User: The target is a type II toxin-antitoxin system RelE/ParE family toxin.

Target sequence: MKPVNLSRRAETDLAEAVGFIARENPAAAIAMRHRIAEAFALFARFPEAGIAQPGQAERILQAKGTPYRLIYRSDMAGVVILRIWHGARSWPPVS

Starting nanobody, numbered sequentially: QVQLQESGGGLEQPGGSLRLSCATSGVTFRIRSMGWYRQAPGKQRELVATFIRGIPPYYADFVEGRFTISRDNAKNTVYLQMNGLRPEDTAVYYCHAAIDTDDPYEVAHYWGQGTQVTVSS

The predicted pose of the binder on its target:
Amino acid sequence: MKPVNLSRRAETDLAEAVGFIARENPAAAIAMRHRIAEAFALFARFPEAGIAQPGQAERILQAKGTPYRLIYRSDMAGVVILRIWHGARSWPPVS
Amino acid sequence: QVQLQESGGGLEQPGGSLRLSCATSGVTFRIRSMGWYRQAPGKQRELVATFIRGIPPYYADFVEGRFTISRDNAKNTVYLQMNGLRPEDTAVYYCHAAIDTDDPYEVAHYWGQGTQVTVSS
Repeated sequence: MKPVNLSRRAETDLAEAVGFIARENPAAAIAMRHRIAEAFALFARFPEAGIAQPGQAERILQAKGTPYRLIYRSDMAGVVILRIWHGARSWPPVS
Repeated sequence: QVQLQESGGGLEQPGGSLRLSCATSGVTFRIRSMGWYRQAPGKQRELVATFIRGIPPYYADFVEGRFTISRDNAKNTVYLQMNGLRPEDTAVYYCHAAIDTDDPYEVAHYWGQGTQVTVSS
């Protein structure tokens, strides 16, 4: 099983998402962190569970029970979550 | 140079207890996660318990409430309290750390040398 981590950037994304949810529903904010932990268990066993992006190294997995997607990468050393991205927003961002 | 030093392994009876320690040195960036993995002979290494910044501690299902991970952030040390030991807990226990780099999308991985835990049958 591979180590699974949030990148520094994804940690910021998570803090922002949790903060947003907690303003309206503190219990849902706590639940979101647990949903992310469940995705980590999945990635540790099945690092290719997410949908591959054509021409990119990243994969995308919906964080079950949340409106967020996990943008992540896997290699021989482990899995790193790059971004936690609200499902209403396109990925990659339109500029 | 980043180094992880495990200690606290040994021989124990079924139902017994052990406390594993993992101390880090040489760390210049923020520790992203620390945790414990185990590997029995002929088996794949498996997660036991981990702290990951930003999410609650995770325990593998086989722990069944018997093990507790804790940390001392001032010492960059993580502990695994192992209670209710069973023969199937026999393995080499490895400390792991993921540490930030200067790239906000990367982590660097470090493993200890392992400490043997043996639970007699």

Reply: All structures and effects on binding here are computed estimates, untested by experiment.

User: The binder's Y105, in CDR3, packs against target R9, L82 and R83 and forms a backbone hydrogen bond with R73. Is binding worse or better with Y105K?

Reply: Far worse, the prediction says. No reliable bound arrangement emerges. Lysine probably suffers both from lacking the ring and from bringing positive charge among the target's arginines.

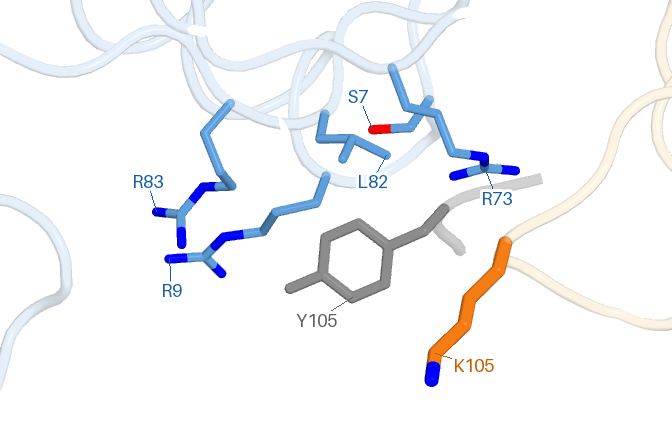
Y105K near target R9, R73, L82 and R83, with the old side chain gray, the new one orange and target residues blue. Each close-up shows one of several predicted models, with close polar atoms joined by dashes; the text counts only contacts that most of the models share.

User: In CDR2, I52 rests against target F40. Is the I52T mutant a weaker or stronger partner?

Reply: Apparently neither, in the model. Threonine still reaches F40, so a smaller branched side chain seems sufficient. I52 stays.

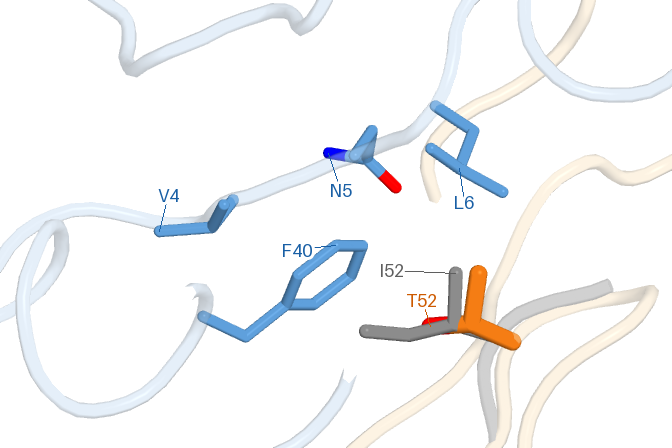
I52T beside target L6 and F40.

User: The binder's S33, in CDR1, hydrogen-bonds to target N5. Is binding gained or reduced with S33R?

Reply: Greatly reduced, by prediction, and the model cannot place the binder with confidence. Arginine may be too long for serine's spot against the target strand.

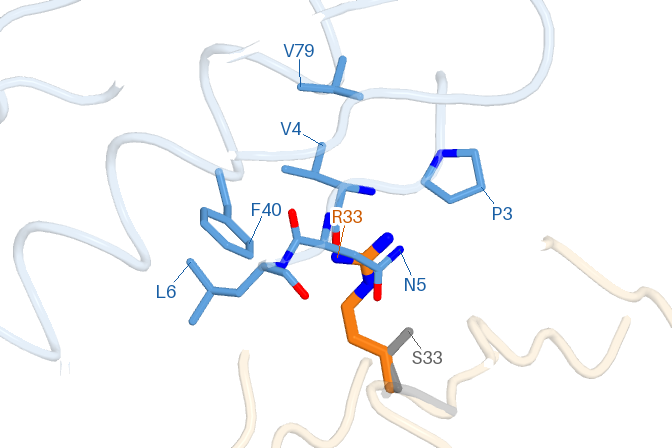
S33R, overlaid on the earlier design's pose, near target P3, V4 and N5.

User: H109, in CDR3, lies against target P3 and A77. How would you characterise the impact of H109L on the bound state?

Reply: Its predicted stability is essentially unaltered. Leucine keeps A77 and loses P3, while the binder's A98 picks up target N5, perhaps compensating. H109 stays.

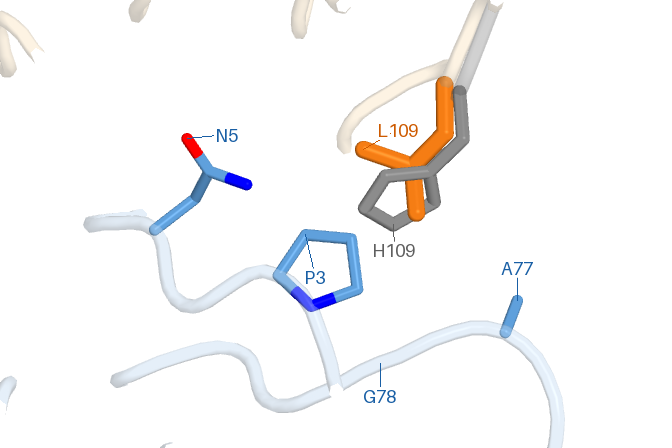
H109L with target P3, N5 and A77.

User: D102, also in CDR3, only grazes target R8. Briefly: D102S and binding?

Reply: No appreciable effect is predicted. The mutant has a backbone hydrogen bond from this position to R8, and the aspartate's charge seems dispensable. The edit is not kept.

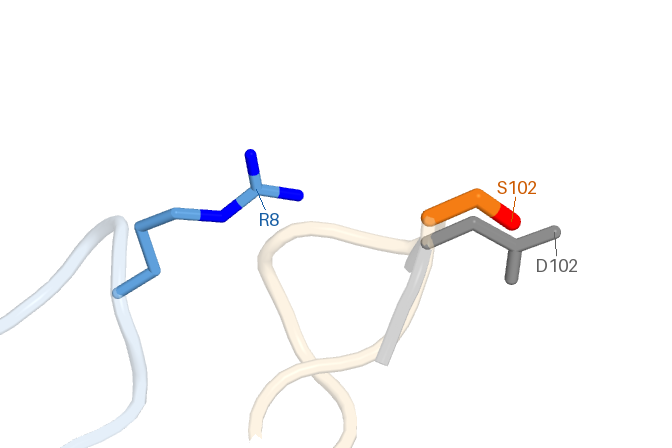
D102S next to target R8.

User: Back to Y105, with its contacts to target R9, R73, L82 and R83. Is binding worse or better with Y105L?

Reply: Worse, as modelled. Leucine holds on to R9 and L82 but loses R83 and the bond to R73. Together with the lysine result, this suggests the site favors a broad aromatic ring that can lie against arginines.

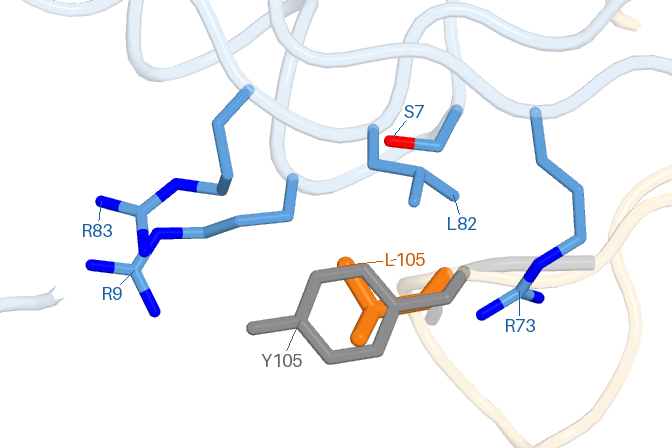
Y105L among target R9, R73, L82 and R83.

User: The binder's P104 makes backbone-to-backbone hydrogen bonds with target R8 and R9. Is the P104V mutant a weaker or stronger partner?

Reply: Neither, it appears from the prediction. Valine preserves those bonds and adds packing against both arginines. The main chain seems to do the work here, and P104 stays.

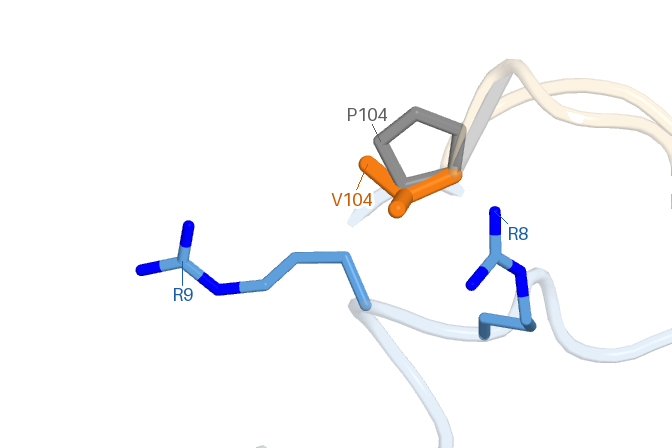
P104V alongside target R8 and R9.

User: R32, in CDR1, packs along target N5 through R8 and against E11. It also hydrogen-bonds to the L6 backbone and forms a salt bridge with E11. Is binding gained or reduced with R32L?

Reply: Reduced, in the computed complex. Leucine only brushes L6 and E11, though the binder's A98 gains contact with N5. A side chain unable to hydrogen-bond probably suits this polar stretch poorly.

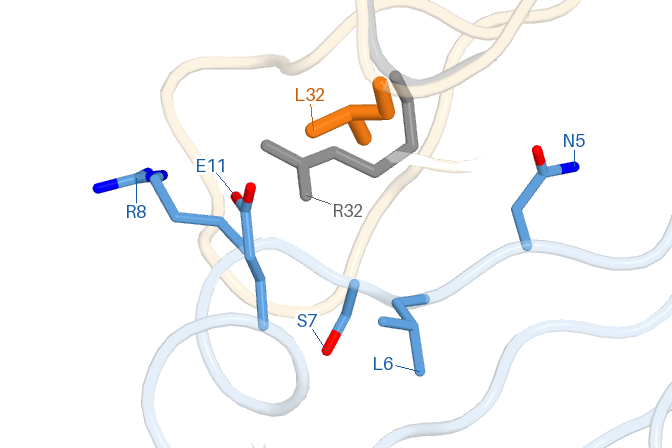
R32L facing target N5, L6, S7, R8 and E11.

User: P56, in CDR2, sits against R33 and H34 on a target helix. What is the impact of P56V on the bound state?

Reply: It is predicted to be strongly destabilised. Valine keeps only H34. The binder's I55 now reaches target L14, and its R30 comes close to the like-charged target R8. These wider shifts suggest that proline's rigidity helps seat the loop.

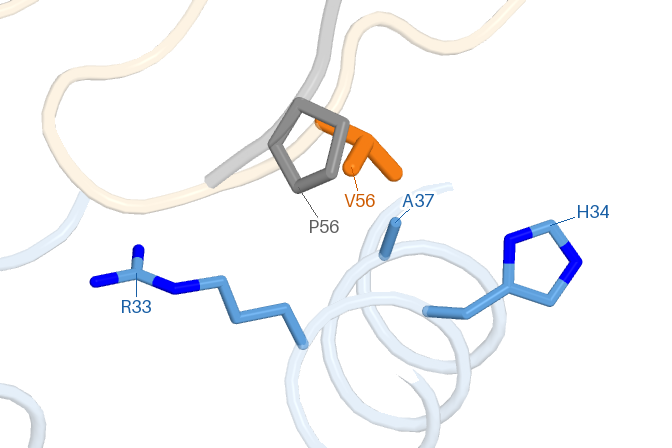
P56V by target R33, H34 and A37.

User: Its neighbor I55 packs against target L6, I36, A37 and F40. Briefly: I55L and binding?

Reply: Little or no effect is expected. Leucine keeps I36 and F40 and trades L6 and A37 for L14, while the binder's P56 slips off target R33. This hydrophobic patch seems to accept either shape. I55 stays.

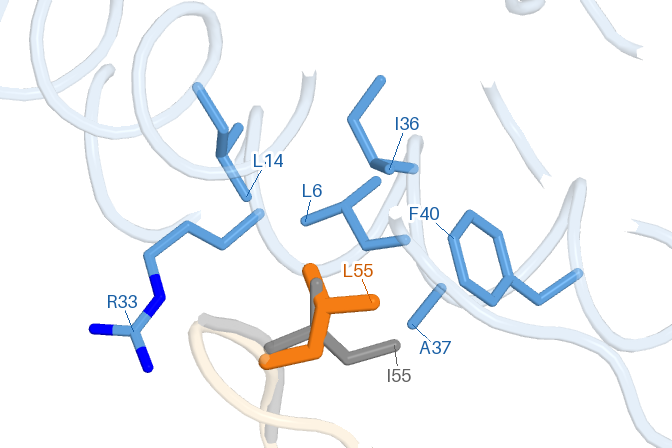
I55L among target L6, L14, I36, A37 and F40.

User: Again R32, which lies along target N5 through R8, bonds to the L6 backbone and pairs with E11. Is binding worse or better with R32Q?

Reply: Better, by prediction, making this mutant the best design so far. Glutamine packs against N5 and L6 and keeps the backbone bond that leucine cannot make. The binder's R30 takes over the salt bridge to E11 and its V107 meets N5, although its D100 approaches the like-charged E11. The gain plausibly comes from keeping a hydrogen-bond donor while making room for neighbors.

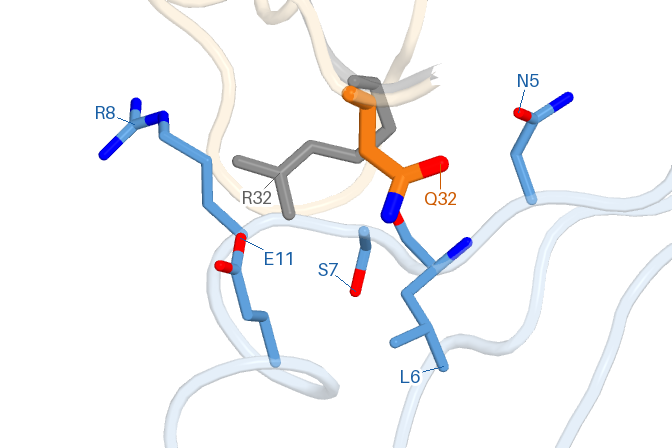
R32Q with target N5, L6, R8 and E11.

User: With R32Q carried forward, consider G54 in CDR2, which has a backbone hydrogen bond to target R33. Is the G54E mutant a weaker or stronger partner?

Reply: Weaker, it appears in the model. Glutamate keeps that bond and adds a salt bridge to R33, and the binder's Q32 gains a bond to target E11. But the new side chain also presses against E11, where repulsion or crowding may outweigh those additions.

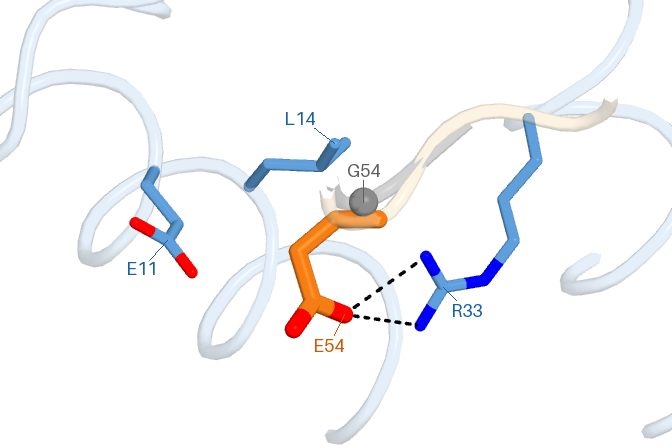
G54E near target E11, L14 and R33.

User: Starting again from G54 and its bond to target R33, is binding gained or reduced with G54H?

Reply: Reduced, the model indicates. Histidine keeps the R33 bond, and packs against and hydrogen-bonds to target E11. However, the binder's Q32 leaves target L6 for E11, and its Y105 loses target R83. Since both replacements do worse, charge alone is an unlikely explanation. The loop probably needs glycine's small size or flexibility.

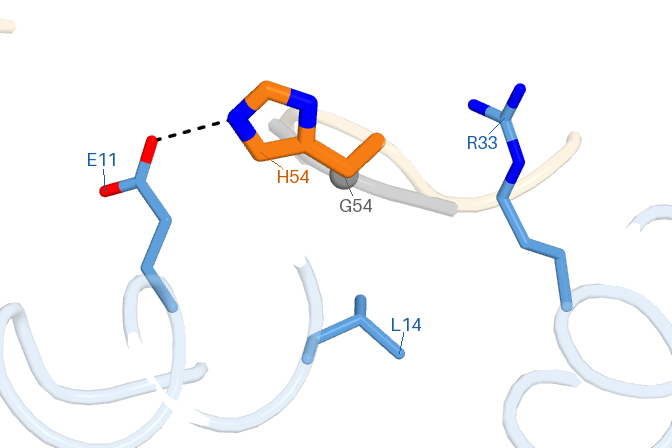
G54H near target E11, L14 and R33.

User: In the best design so far, Y58 in CDR2 leans on target F40. How does Y58Q affect the bound state?

Reply: It is stabilised, according to the prediction, and R32Q/Y58Q becomes the best design so far. Glutamine packs against A37 instead. A slimmer side chain may fit this helix face more easily, but the contacts alone do not explain the gain.

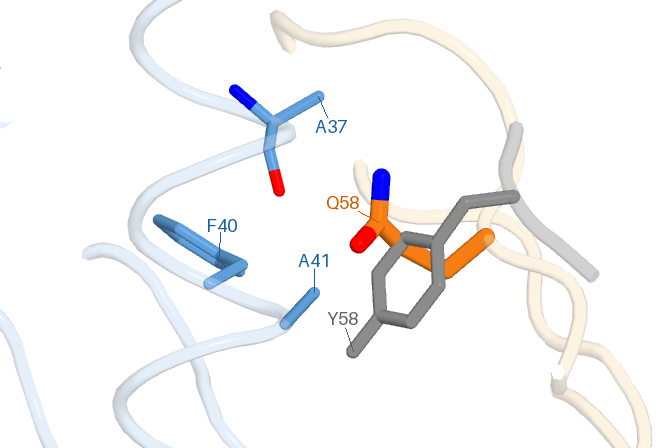
Y58Q beside target A37, F40 and A41.

User: On that design, R30 in CDR1 forms a salt bridge with target E11. Briefly: R30L and binding?

Reply: It is predicted to impair it. Leucine finds no lasting contact, and the binder's Q32 loses its hold on target N5 and L6. R30 thus seems both to supply a charge partner and to help position Q32.

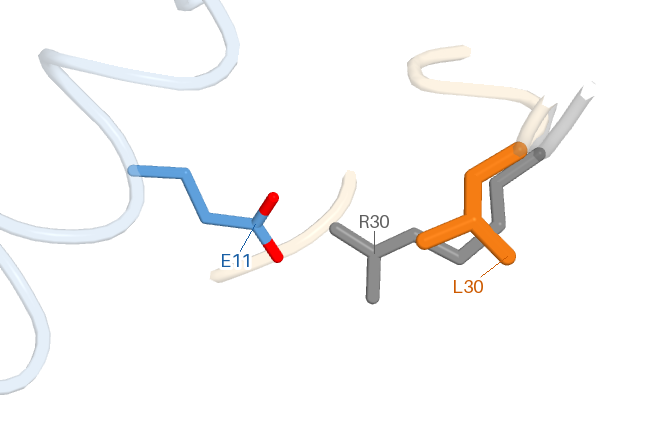
R30L with target E11.

User: H109 still touches target P3 and A77. Is binding worse or better with H109P?

Reply: Worse, as computed. Proline only skims A77. The binder's Q32 swaps target N5 and L6 for a bond to E11, and its D100 gains a salt bridge with target R8. Proline may distort CDR3 enough to unseat Q32.

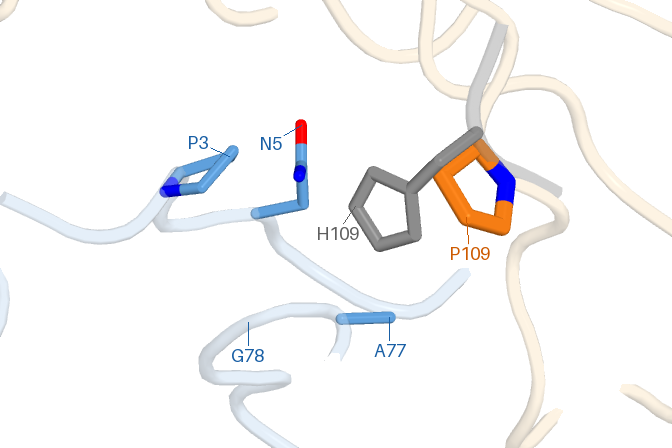
H109P near target P3, N5 and A77.

User: And replacing that same histidine, against target P3 and A77, is the H109E mutant a weaker or stronger partner?

Reply: Much weaker, the prediction suggests. Glutamate makes only glancing contact with P3, N5 and A77. The binder's A98 gains N5, but Q32 again abandons N5 and L6 for E11. Leucine was tolerated here, albeit before R32Q/Y58Q, so this largely nonpolar spot probably favors firm packing and disfavors negative charge.

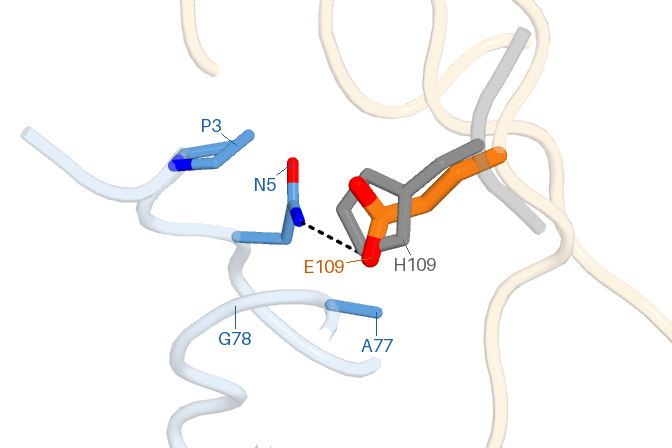
H109E near target P3, N5 and A77.

User: Which design comes out best overall?

Reply: R32Q/Y58Q, which is predicted to bind far better than the starting nanobody and has a confidently modelled interface.

Its sequence: QVQLQESGGGLEQPGGSLRLSCATSGVTFRIQSMGWYRQAPGKQRELVATFIRGIPPQYADFVEGRFTISRDNAKNTVYLQMNGLRPEDTAVYYCHAAIDTDDPYEVAHYWGQGTQVTVSS

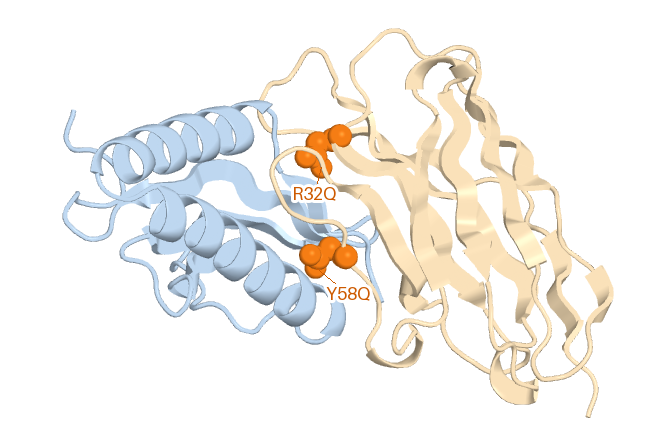
The whole final complex, with the target pale blue, the binder pale orange and the side chains changed by R32Q/Y58Q as orange spheres.

User: What does this target want from a binder?

Reply: Along the target's N-terminal strand, the predictions favor compact polar side chains: binder Q32 bonding to the L6 backbone and S33 to N5. Binder Y37, H96, H109 and W111 gather around target P3, though only position 109 is varied here. Target E11 pairs with binder R30 and R53.

At the target helix spanning R33 to F40, they favor glycine at binder position 54, a hydrophobic side chain at 55, proline at 56 and glutamine over tyrosine at 58. In CDR3, they favor backbone bonds to target R8 and R9, and the Y105 ring against target R9, L82 and R83. Binder positions 52, 102 and 104 tolerate the replacements tried.

They disfavor leucine at binder positions 30 or 32, arginine at 33, bulk at 54, valine at 56, loss of the ring at 105, and proline or glutamate at 109. Extra salt bridges or hydrogen bonds do not ensure better predicted binding, especially when Q32 loses its grip on target L6.